The target was a lipocalin-like domain-containing protein from Siphonobacter, possibly a single domain of it: MKTYVLAITLLILATACRKDPLEGIERATGEGLVGKWLLVERGDWNGEFFTHKIPLNPPQTLRFQKDSTVVATGVELRNYASVRSYTINREYLYLHRSPADTSAQYGGNRHGYRVRNDTLRLDPICQEGCSLWFIRIQ

The starting design was a minibinder of 91 residues: GKLIFNSKNGKLYVHELENLIEFYAPKSSKEVSKIVQKEMKKFAKKHKDTKFEVQKIDNHTSFELEAKDEKDREKLLKKIKKKLAKLKKKQ

This is the structural model for those sequences.
Amino acid sequence: MKTYVLAITLLILATACRKDPLEGIERATGEGLVGKWLLVERGDWNGEFFTHKIPLNPPQTLRFQKDSTVVATGVELRNYASVRSYTINREYLYLHRSPADTSAQYGGNRHGYRVRNDTLRLDPICQEGCSLWFIRIQ
Amino acid sequence: GKLIFNSKNGKLYVHELENLIEFYAPKSSKEVSKIVQKEMKKFAKKHKDTKFEVQKIDNHTSFELEAKDEKDREKLLKKIKKKLAKLKKKQ
């Protein structure tokens, strides 16, 4: 009995792992940071690393526009709710709450980032690292 | 992501999304970083349809490989774990 239960459990888990958890999400393609990005996973590397998948409903998003404006929506992104604009270079993304908030661009608003294969990773400054992963939806 | 190596020589984490496999090493994990970078460079040379990049960020180094084939990503992960296991045994 335990052997059958374990085998059934493993089969169910394998089947669940094969399902695309992002099925039903309209993906988009594009170049660079400009676009709308859906948060799919968040992690903190301090001590024992734990990540969790972000429920796709309600969607939590970060939108970067060509005019350098930024809009963040969602509870996991509430630290960015007051962010209004961004600047960027090859290595770092800086998120600004206002033009007068230029002093915060050194440590607190600086993010490592990577845009690749229509995914975005943001890396806020943390002791060992922490990351947010997104997929492009617009 | 998951912690896949943790010893006196350092730590290594892995995360997969879409066709990307990413390894993350804290800044203090220099030996681990050298092994990961060496093995991923070798892997990318053998697998021409993959793309390898390294990014140094304030708190860690990210080693990223893009591969369409899930089997290639699995093979890389196994090879990294095997090499790191050898590092631990030398102590």

The site lay mainly on the target's strands. It offered aromatic side chains (W45, F49, W133), a nonpolar patch (V40, I135), a group of arginines (R114, R116, R121) and scattered acids (E41, E48, D123, E128). The binder faced it with its own strands and loops. All structures and binding outcomes here were computed, and none was measured.

Trial 1 made the mutations N9Q/M40L in the starting design. Neither the binder's N9, in a loop, nor its M40, in the first helix, had steady contact with the target. The predicted verdict was that the pair strongly destabilized binding. The variant could not be placed reliably on the target. Contacts did not explain this, and the two mutations were not tested separately.

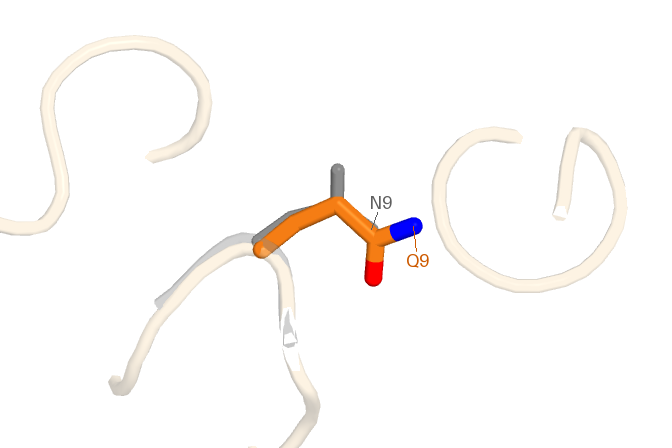
N9Q, with the variant laid onto the earlier design's pose, the old side chain gray and the new one orange; target residues, blue in these close-ups, are too distant to appear. Each close-up shows one of several predicted models, with close polar atoms joined by dashes; the text goes by what most predictions agree on, which may be fewer bonds.

Trial 2 tried I80L in the binder's second helix, where the isoleucine made no lasting contact with the target. The mutation was predicted to make the binder looser than the running best, still the starting design. Leucine also stayed clear of the target, but the binder's D58 lost its hold on target Y92, and its G1 lost a hydrogen bond to target E41. A change in branching may have altered the binder's internal packing.

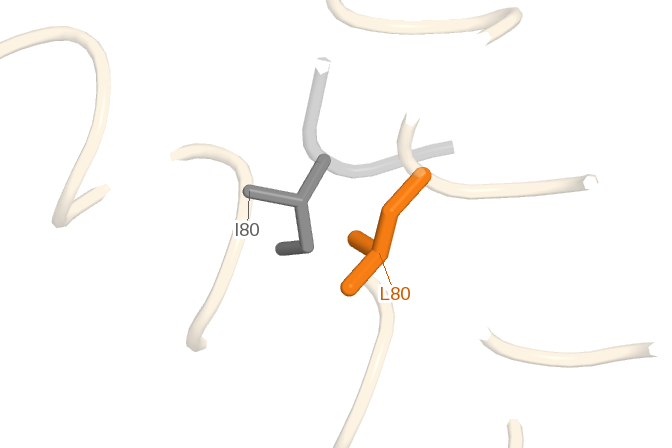
I80L, with no target residue near enough to be drawn.

Trial 3 tried Y24W on the binder's third strand. The tyrosine had rested against target W45, R121 and W133 and hydrogen-bonded to W133. Compared with the running best, Y24W was predicted to enhance affinity. Tryptophan gave up those contacts and met target F49, while the binder's P26 and H60 reached target E128 and G129. The larger ring plausibly suited this aromatic region and adjusted the fit around it. Y24W was carried forward as the running best.

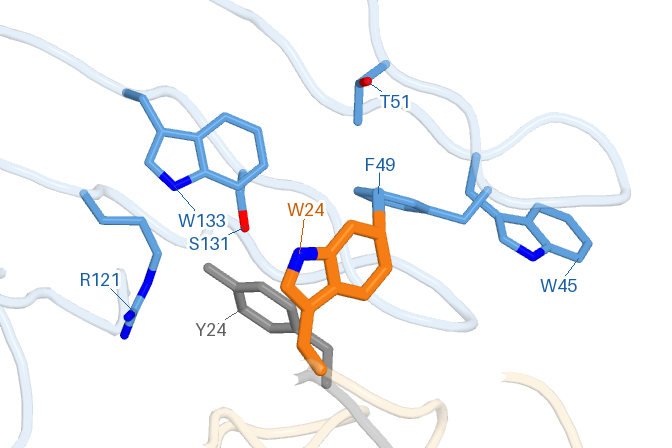
Y24W among target W45, F49, T51, R121, S131 and W133.

Trial 4 combined P26K/H60F, on the binder's third and fifth strands. P26 had touched target E128, and H60 had lain against target D123 and G129. The predicted effect was weaker binding. The binder shifted, with its lysine hydrogen-bonding to the backbone of target G47 and its phenylalanine meeting target W45. These gains apparently did not repay the losses, which included a backbone hydrogen bond from binder K51 to target R116.

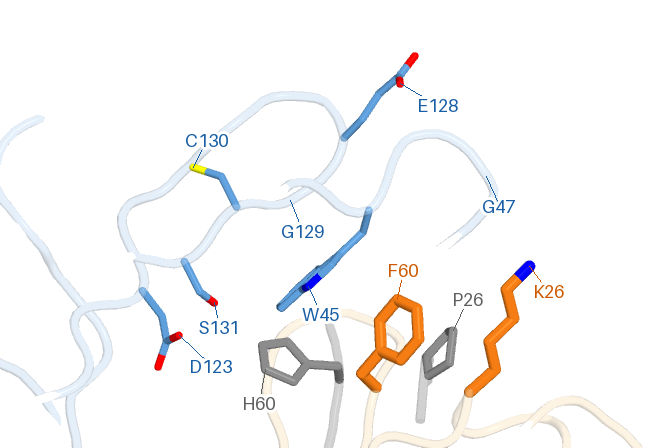
P26K/H60F with target W45, G47, D123, E128 and G129.

Trial 5 built I57M from the running best, replacing a binder loop residue that had leaned on target D123. The variant was modelled as much the weaker binder. Methionine kept D123 and added target R121, but the binder's D58, H60 and E66 lost contacts with target I125, G129 and N117. The longer side chain may have unsettled its surroundings in this background, although the contacts hardly accounted for so large a drop.

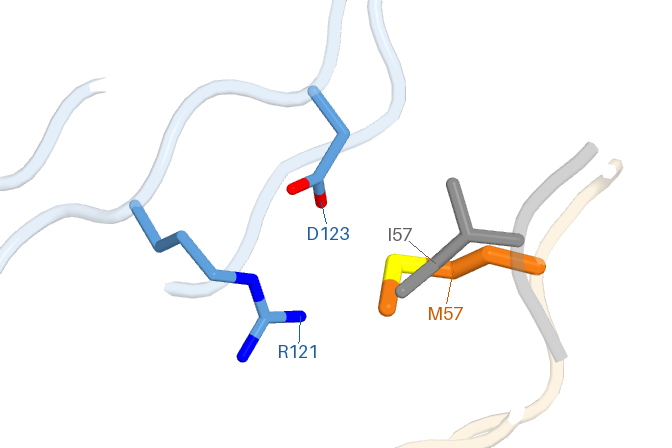
I57M beside target R121 and D123.

Trial 6 took H60F alone, replacing the histidine next to target D123 and G129. The computed verdict was strongly destabilizing for binding. Phenylalanine again went to target W45, and the neighboring binder residues D58 and N59 lost contacts with target I125 and C126. A ring with no polar atoms probably suited this spot less well than histidine. The penalty was larger than it had been with P26K present.

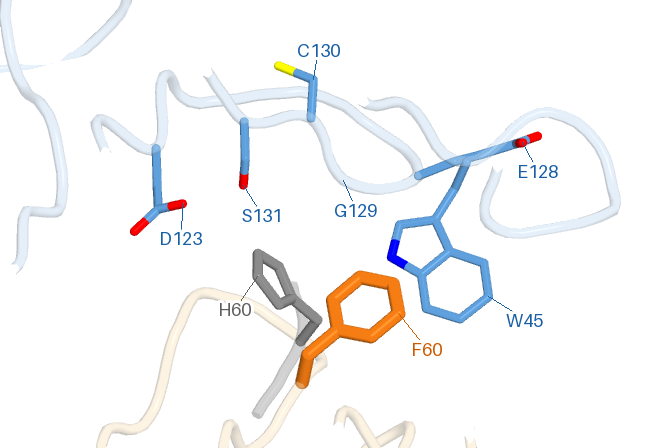
H60F with target W45, D123, E128 and G129.

Trial 7 took P26K alone, removing the proline that touched target E128. This was expected to make the binder looser than the running best. The binder shifted again, and its lysine lay against target W45. Binder Y13 gained contacts with target W45 and E48, while hydrogen bonds to target E41 and R116 were lost. Proline restricts the backbone, so removing it may have allowed a position that this sequence could not exploit.

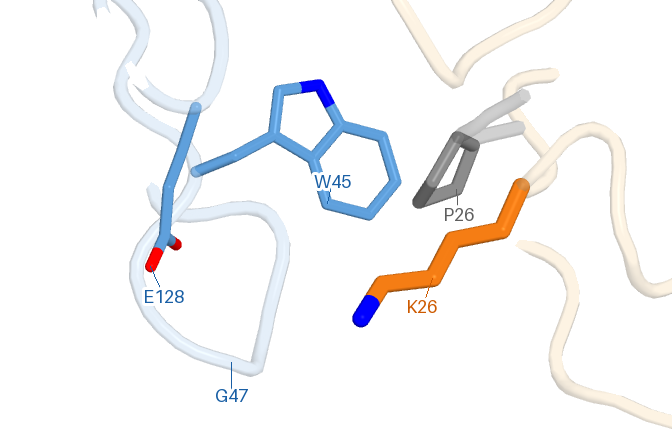
P26K near target W45, G47 and E128.

Trial 8 tried H15L on the binder's second strand, where histidine had hydrogen-bonded to target E41 and touched target W133. Compared with the running best, H15L was predicted to reduce affinity sharply. Leucine touched both residues but could not form the hydrogen bond. A nonpolar group against a carboxylate that had lost its partner was the likely cost.

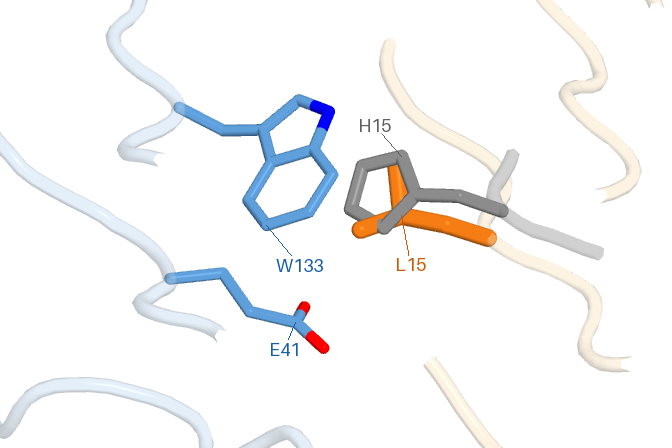
H15L beside target E41 and W133.

Trial 9 paired I57M/E66D. The binder's I57 had contacted target D123, and its E66, on the fifth strand, had formed a salt bridge with target R116 and a hydrogen bond with target N117. Predicted binding became neither stronger nor weaker. Methionine stayed on D123, and the shorter aspartate kept the salt bridge but let go of N117. The large penalty of I57M alone had vanished, suggesting that its effect depended on the rest of the sequence. The pair was not kept.

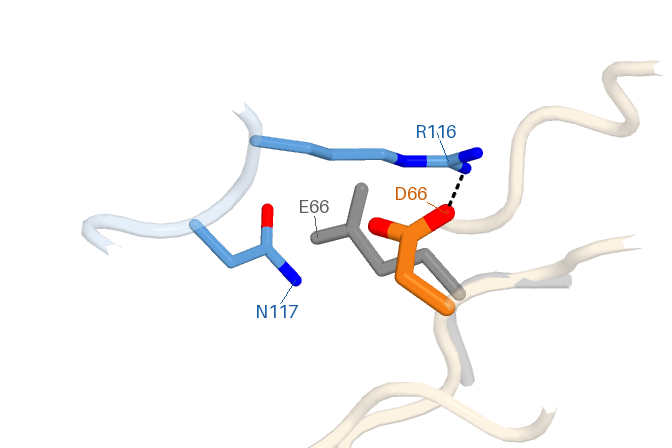
E66D beside target R116 and N117.

Trial 10 built L17Y/W24V from the running best. The binder's L17, on the second strand, had nestled among target V40, T119, W133 and I135, and its W24 had met target F49. This variant was predicted to be by far the weaker binder. Tyrosine lost T119 and I135 and picked up target E41, while valine touched target W45 instead of F49. Binder E22 also came close to the like-charged target D123. Crowding at 17 and lost aromatic surface at 24 were both plausible causes, and the trial could not separate them.

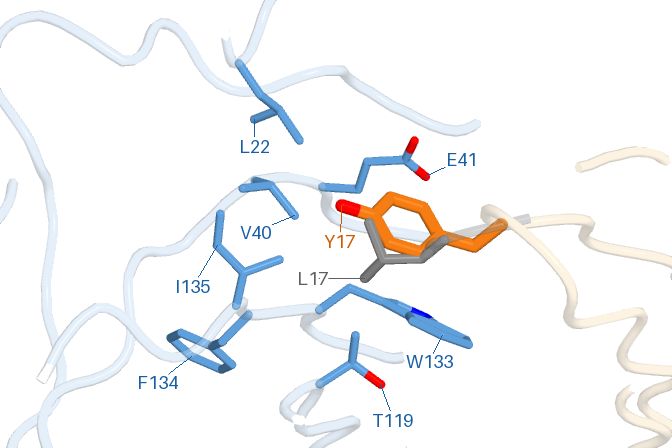
L17Y among target V40, E41, T119, W133 and I135.

Trial 11 introduced L20S/Q55W on the binder's third and fourth strands. L20 had lain against target R116 and N117, and Q55 had hydrogen-bonded to target R121 and the backbone of target Y113. The predicted verdict was a severe destabilization of binding. No dependable arrangement of the complex emerged. Serine offered less nonpolar surface and tryptophan put bulk in a polar spot, so either could have contributed.

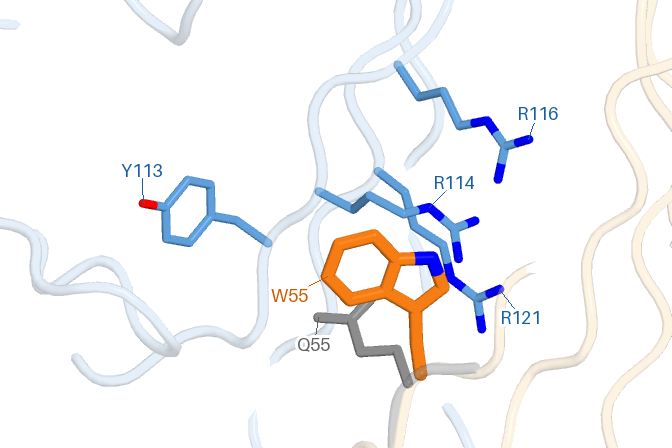
Q55W with target Y113, R114, R116 and R121.

Trial 12 tried H15Y, again replacing the binder histidine beside target E41 and W133. The mutation was expected to make the binder far looser than the running best. Its position on the target became uncertain. Tyrosine can donate a hydrogen bond, but its hydroxyl lies farther out than histidine's nitrogens. Taken with H15L, this suggested that the position needed a polar group at the right reach.

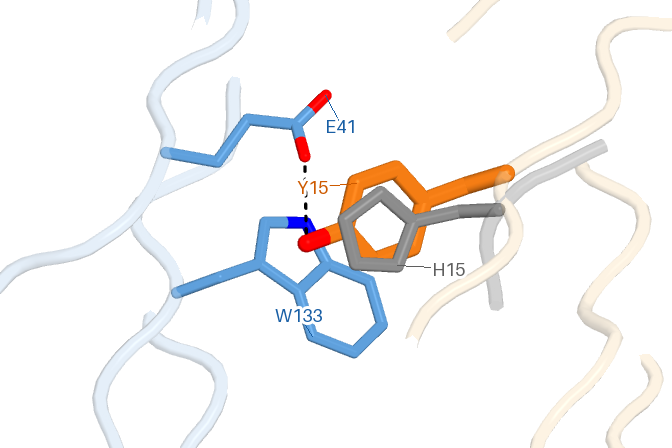
H15Y beside target E41 and W133.

Trial 13 combined E18K/E64D. The binder's E18, in a loop, had formed a salt bridge with target R27 and touched target T119, and its E64, on the fifth strand, had bridged to target R114 and R116. Compared with the running best, the pair was predicted to reduce affinity greatly. The prediction did not settle on a trustworthy complex. Lysine may have been repelled by R27, and aspartate may have fallen short of the arginines, but neither was tested alone.

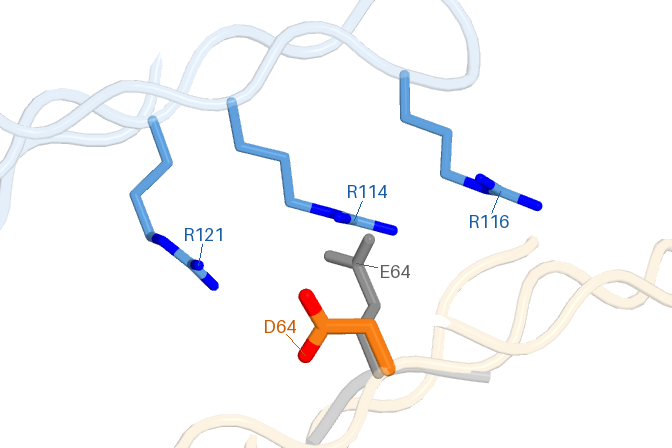
E64D facing target R114, R116 and R121.

Trial 14 tried Q55E, altering the binder glutamine that hydrogen-bonded to target R121 and the Y113 backbone. The predicted effect was much weaker binding. The variant found no convincing place on the target, even though an acid might seem well matched to the nearby arginines. Glutamate has glutamine's shape but lacks its hydrogen-bond donor, which the target backbone may have required. It also added charge to a face already carrying several binder glutamates.

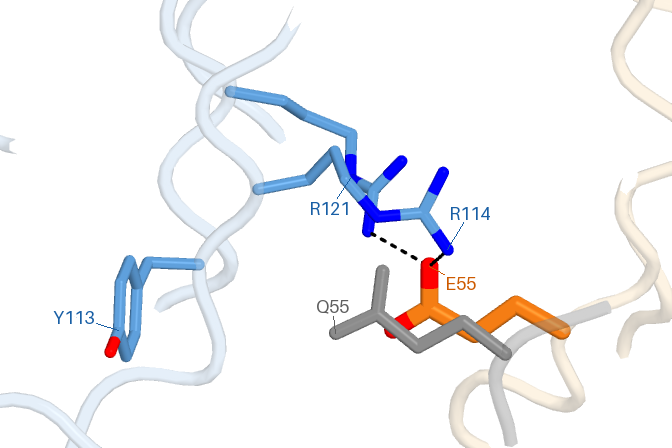
Q55E with target Y113, R114 and R121.

Trial 15 built Y13I from the running best, in which this second-strand tyrosine touched target F49. The variant was modelled as neither stronger nor weaker. Isoleucine kept the F49 contact, and only the one between binder P26 and target E128 disappeared. A nonpolar side chain seemed sufficient here in this background. The running best was unchanged.

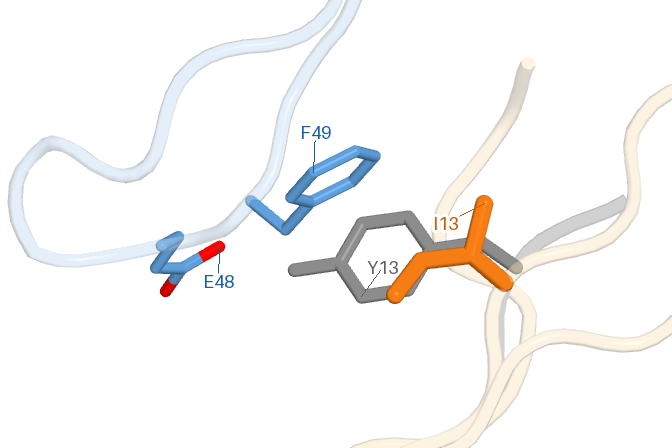
Y13I near target E48 and F49.

Trial 16 paired P26S/E64Y. The binder's P26 had touched target E128, and its E64 had formed salt bridges with target R114 and R116. The computed verdict was destabilizing for binding. Serine made no steady contact, and tyrosine lay against both arginines without being able to balance their charge. Losing the salt bridges, the proline or both could have been responsible.

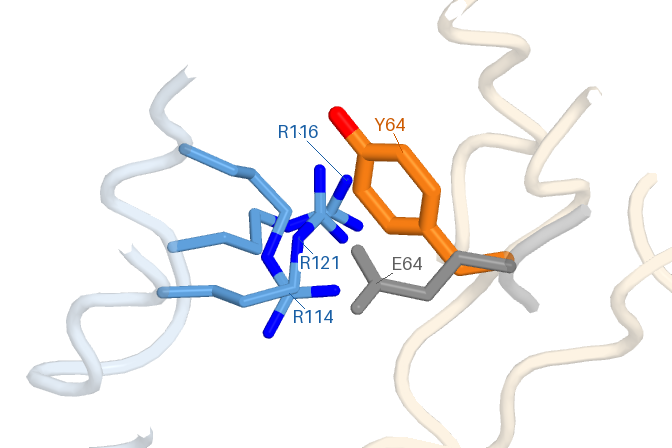
E64Y facing target R114, R116 and R121.

Trial 17 combined P26K/I57M, replacing the binder residues that touched target E128 and D123, respectively. The pair was predicted to make the binder tighter than the running best. Lysine lay against target W45, and methionine stayed on D123. Binder Y13 gained contact with target W45 and a hydrogen bond to target E48, as it had with P26K alone. Binder G1 lost its bond to target E41 but formed a backbone-to-backbone hydrogen bond with target F49. Each mutation had lowered predicted affinity by itself, so the gain belonged to the combination. Perhaps the flexible methionine accommodated the arrangement that the lysine encouraged. Both were kept.

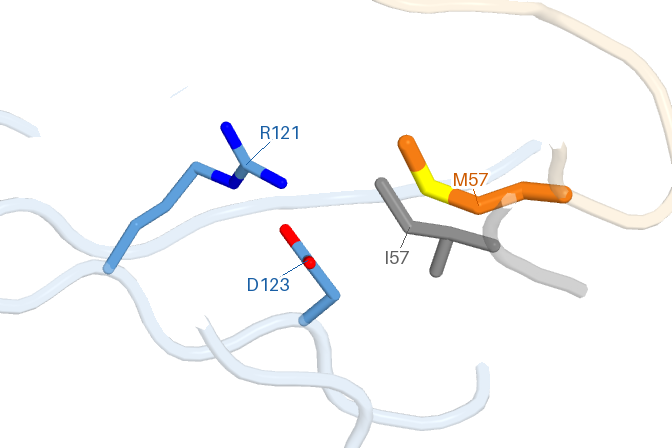
I57M beside target R121 and D123.

The best design overall was therefore Y24W/P26K/I57M, with a confidently modelled interface and much stronger predicted binding than the start: GKLIFNSKNGKLYVHELENLIEFWAKKSSKEVSKIVQKEMKKFAKKHKDTKFEVQKMDNHTSFELEAKDEKDREKLLKKIKKKLAKLKKKQ

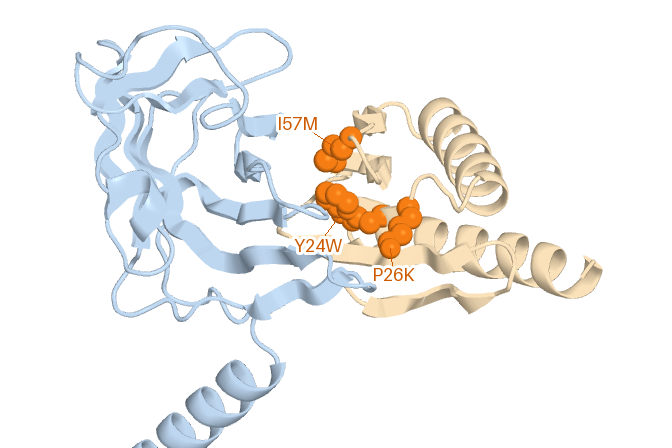
The whole final complex, with the target pale blue, the binder pale orange and the side chains that differ from the start as orange spheres.

The predictions favored a binder that covered the target's aromatic surface and gave its charged residues well-placed partners. Tryptophan at binder position 24 was central, touching target W45, F49, R121 and W133 in the final complex. Leucine at 17 covered the patch around target V40 and I135. Binder position 13 had accepted isoleucine earlier, although the final design used its tyrosine to hydrogen-bond to target E48. Lysine at 26 and methionine at 57 were favored together, but not singly.

Among the binder's polar positions, the predictions favored histidine at 15 for target E41, neutral glutamine at 55 beside the arginines, and histidine over phenylalanine at 60. Glutamates at 22, 53, 64 and 66 paired with target R114, R116 and R121, and one at 18 paired with target R27, though none of these was tested alone. The changes to avoid were those that removed or misplaced these hydrogen-bonding groups, and probably those that gave up the salt bridges. Even conservative mutations away from the interface lowered predicted affinity, so the binder's helices also called for care.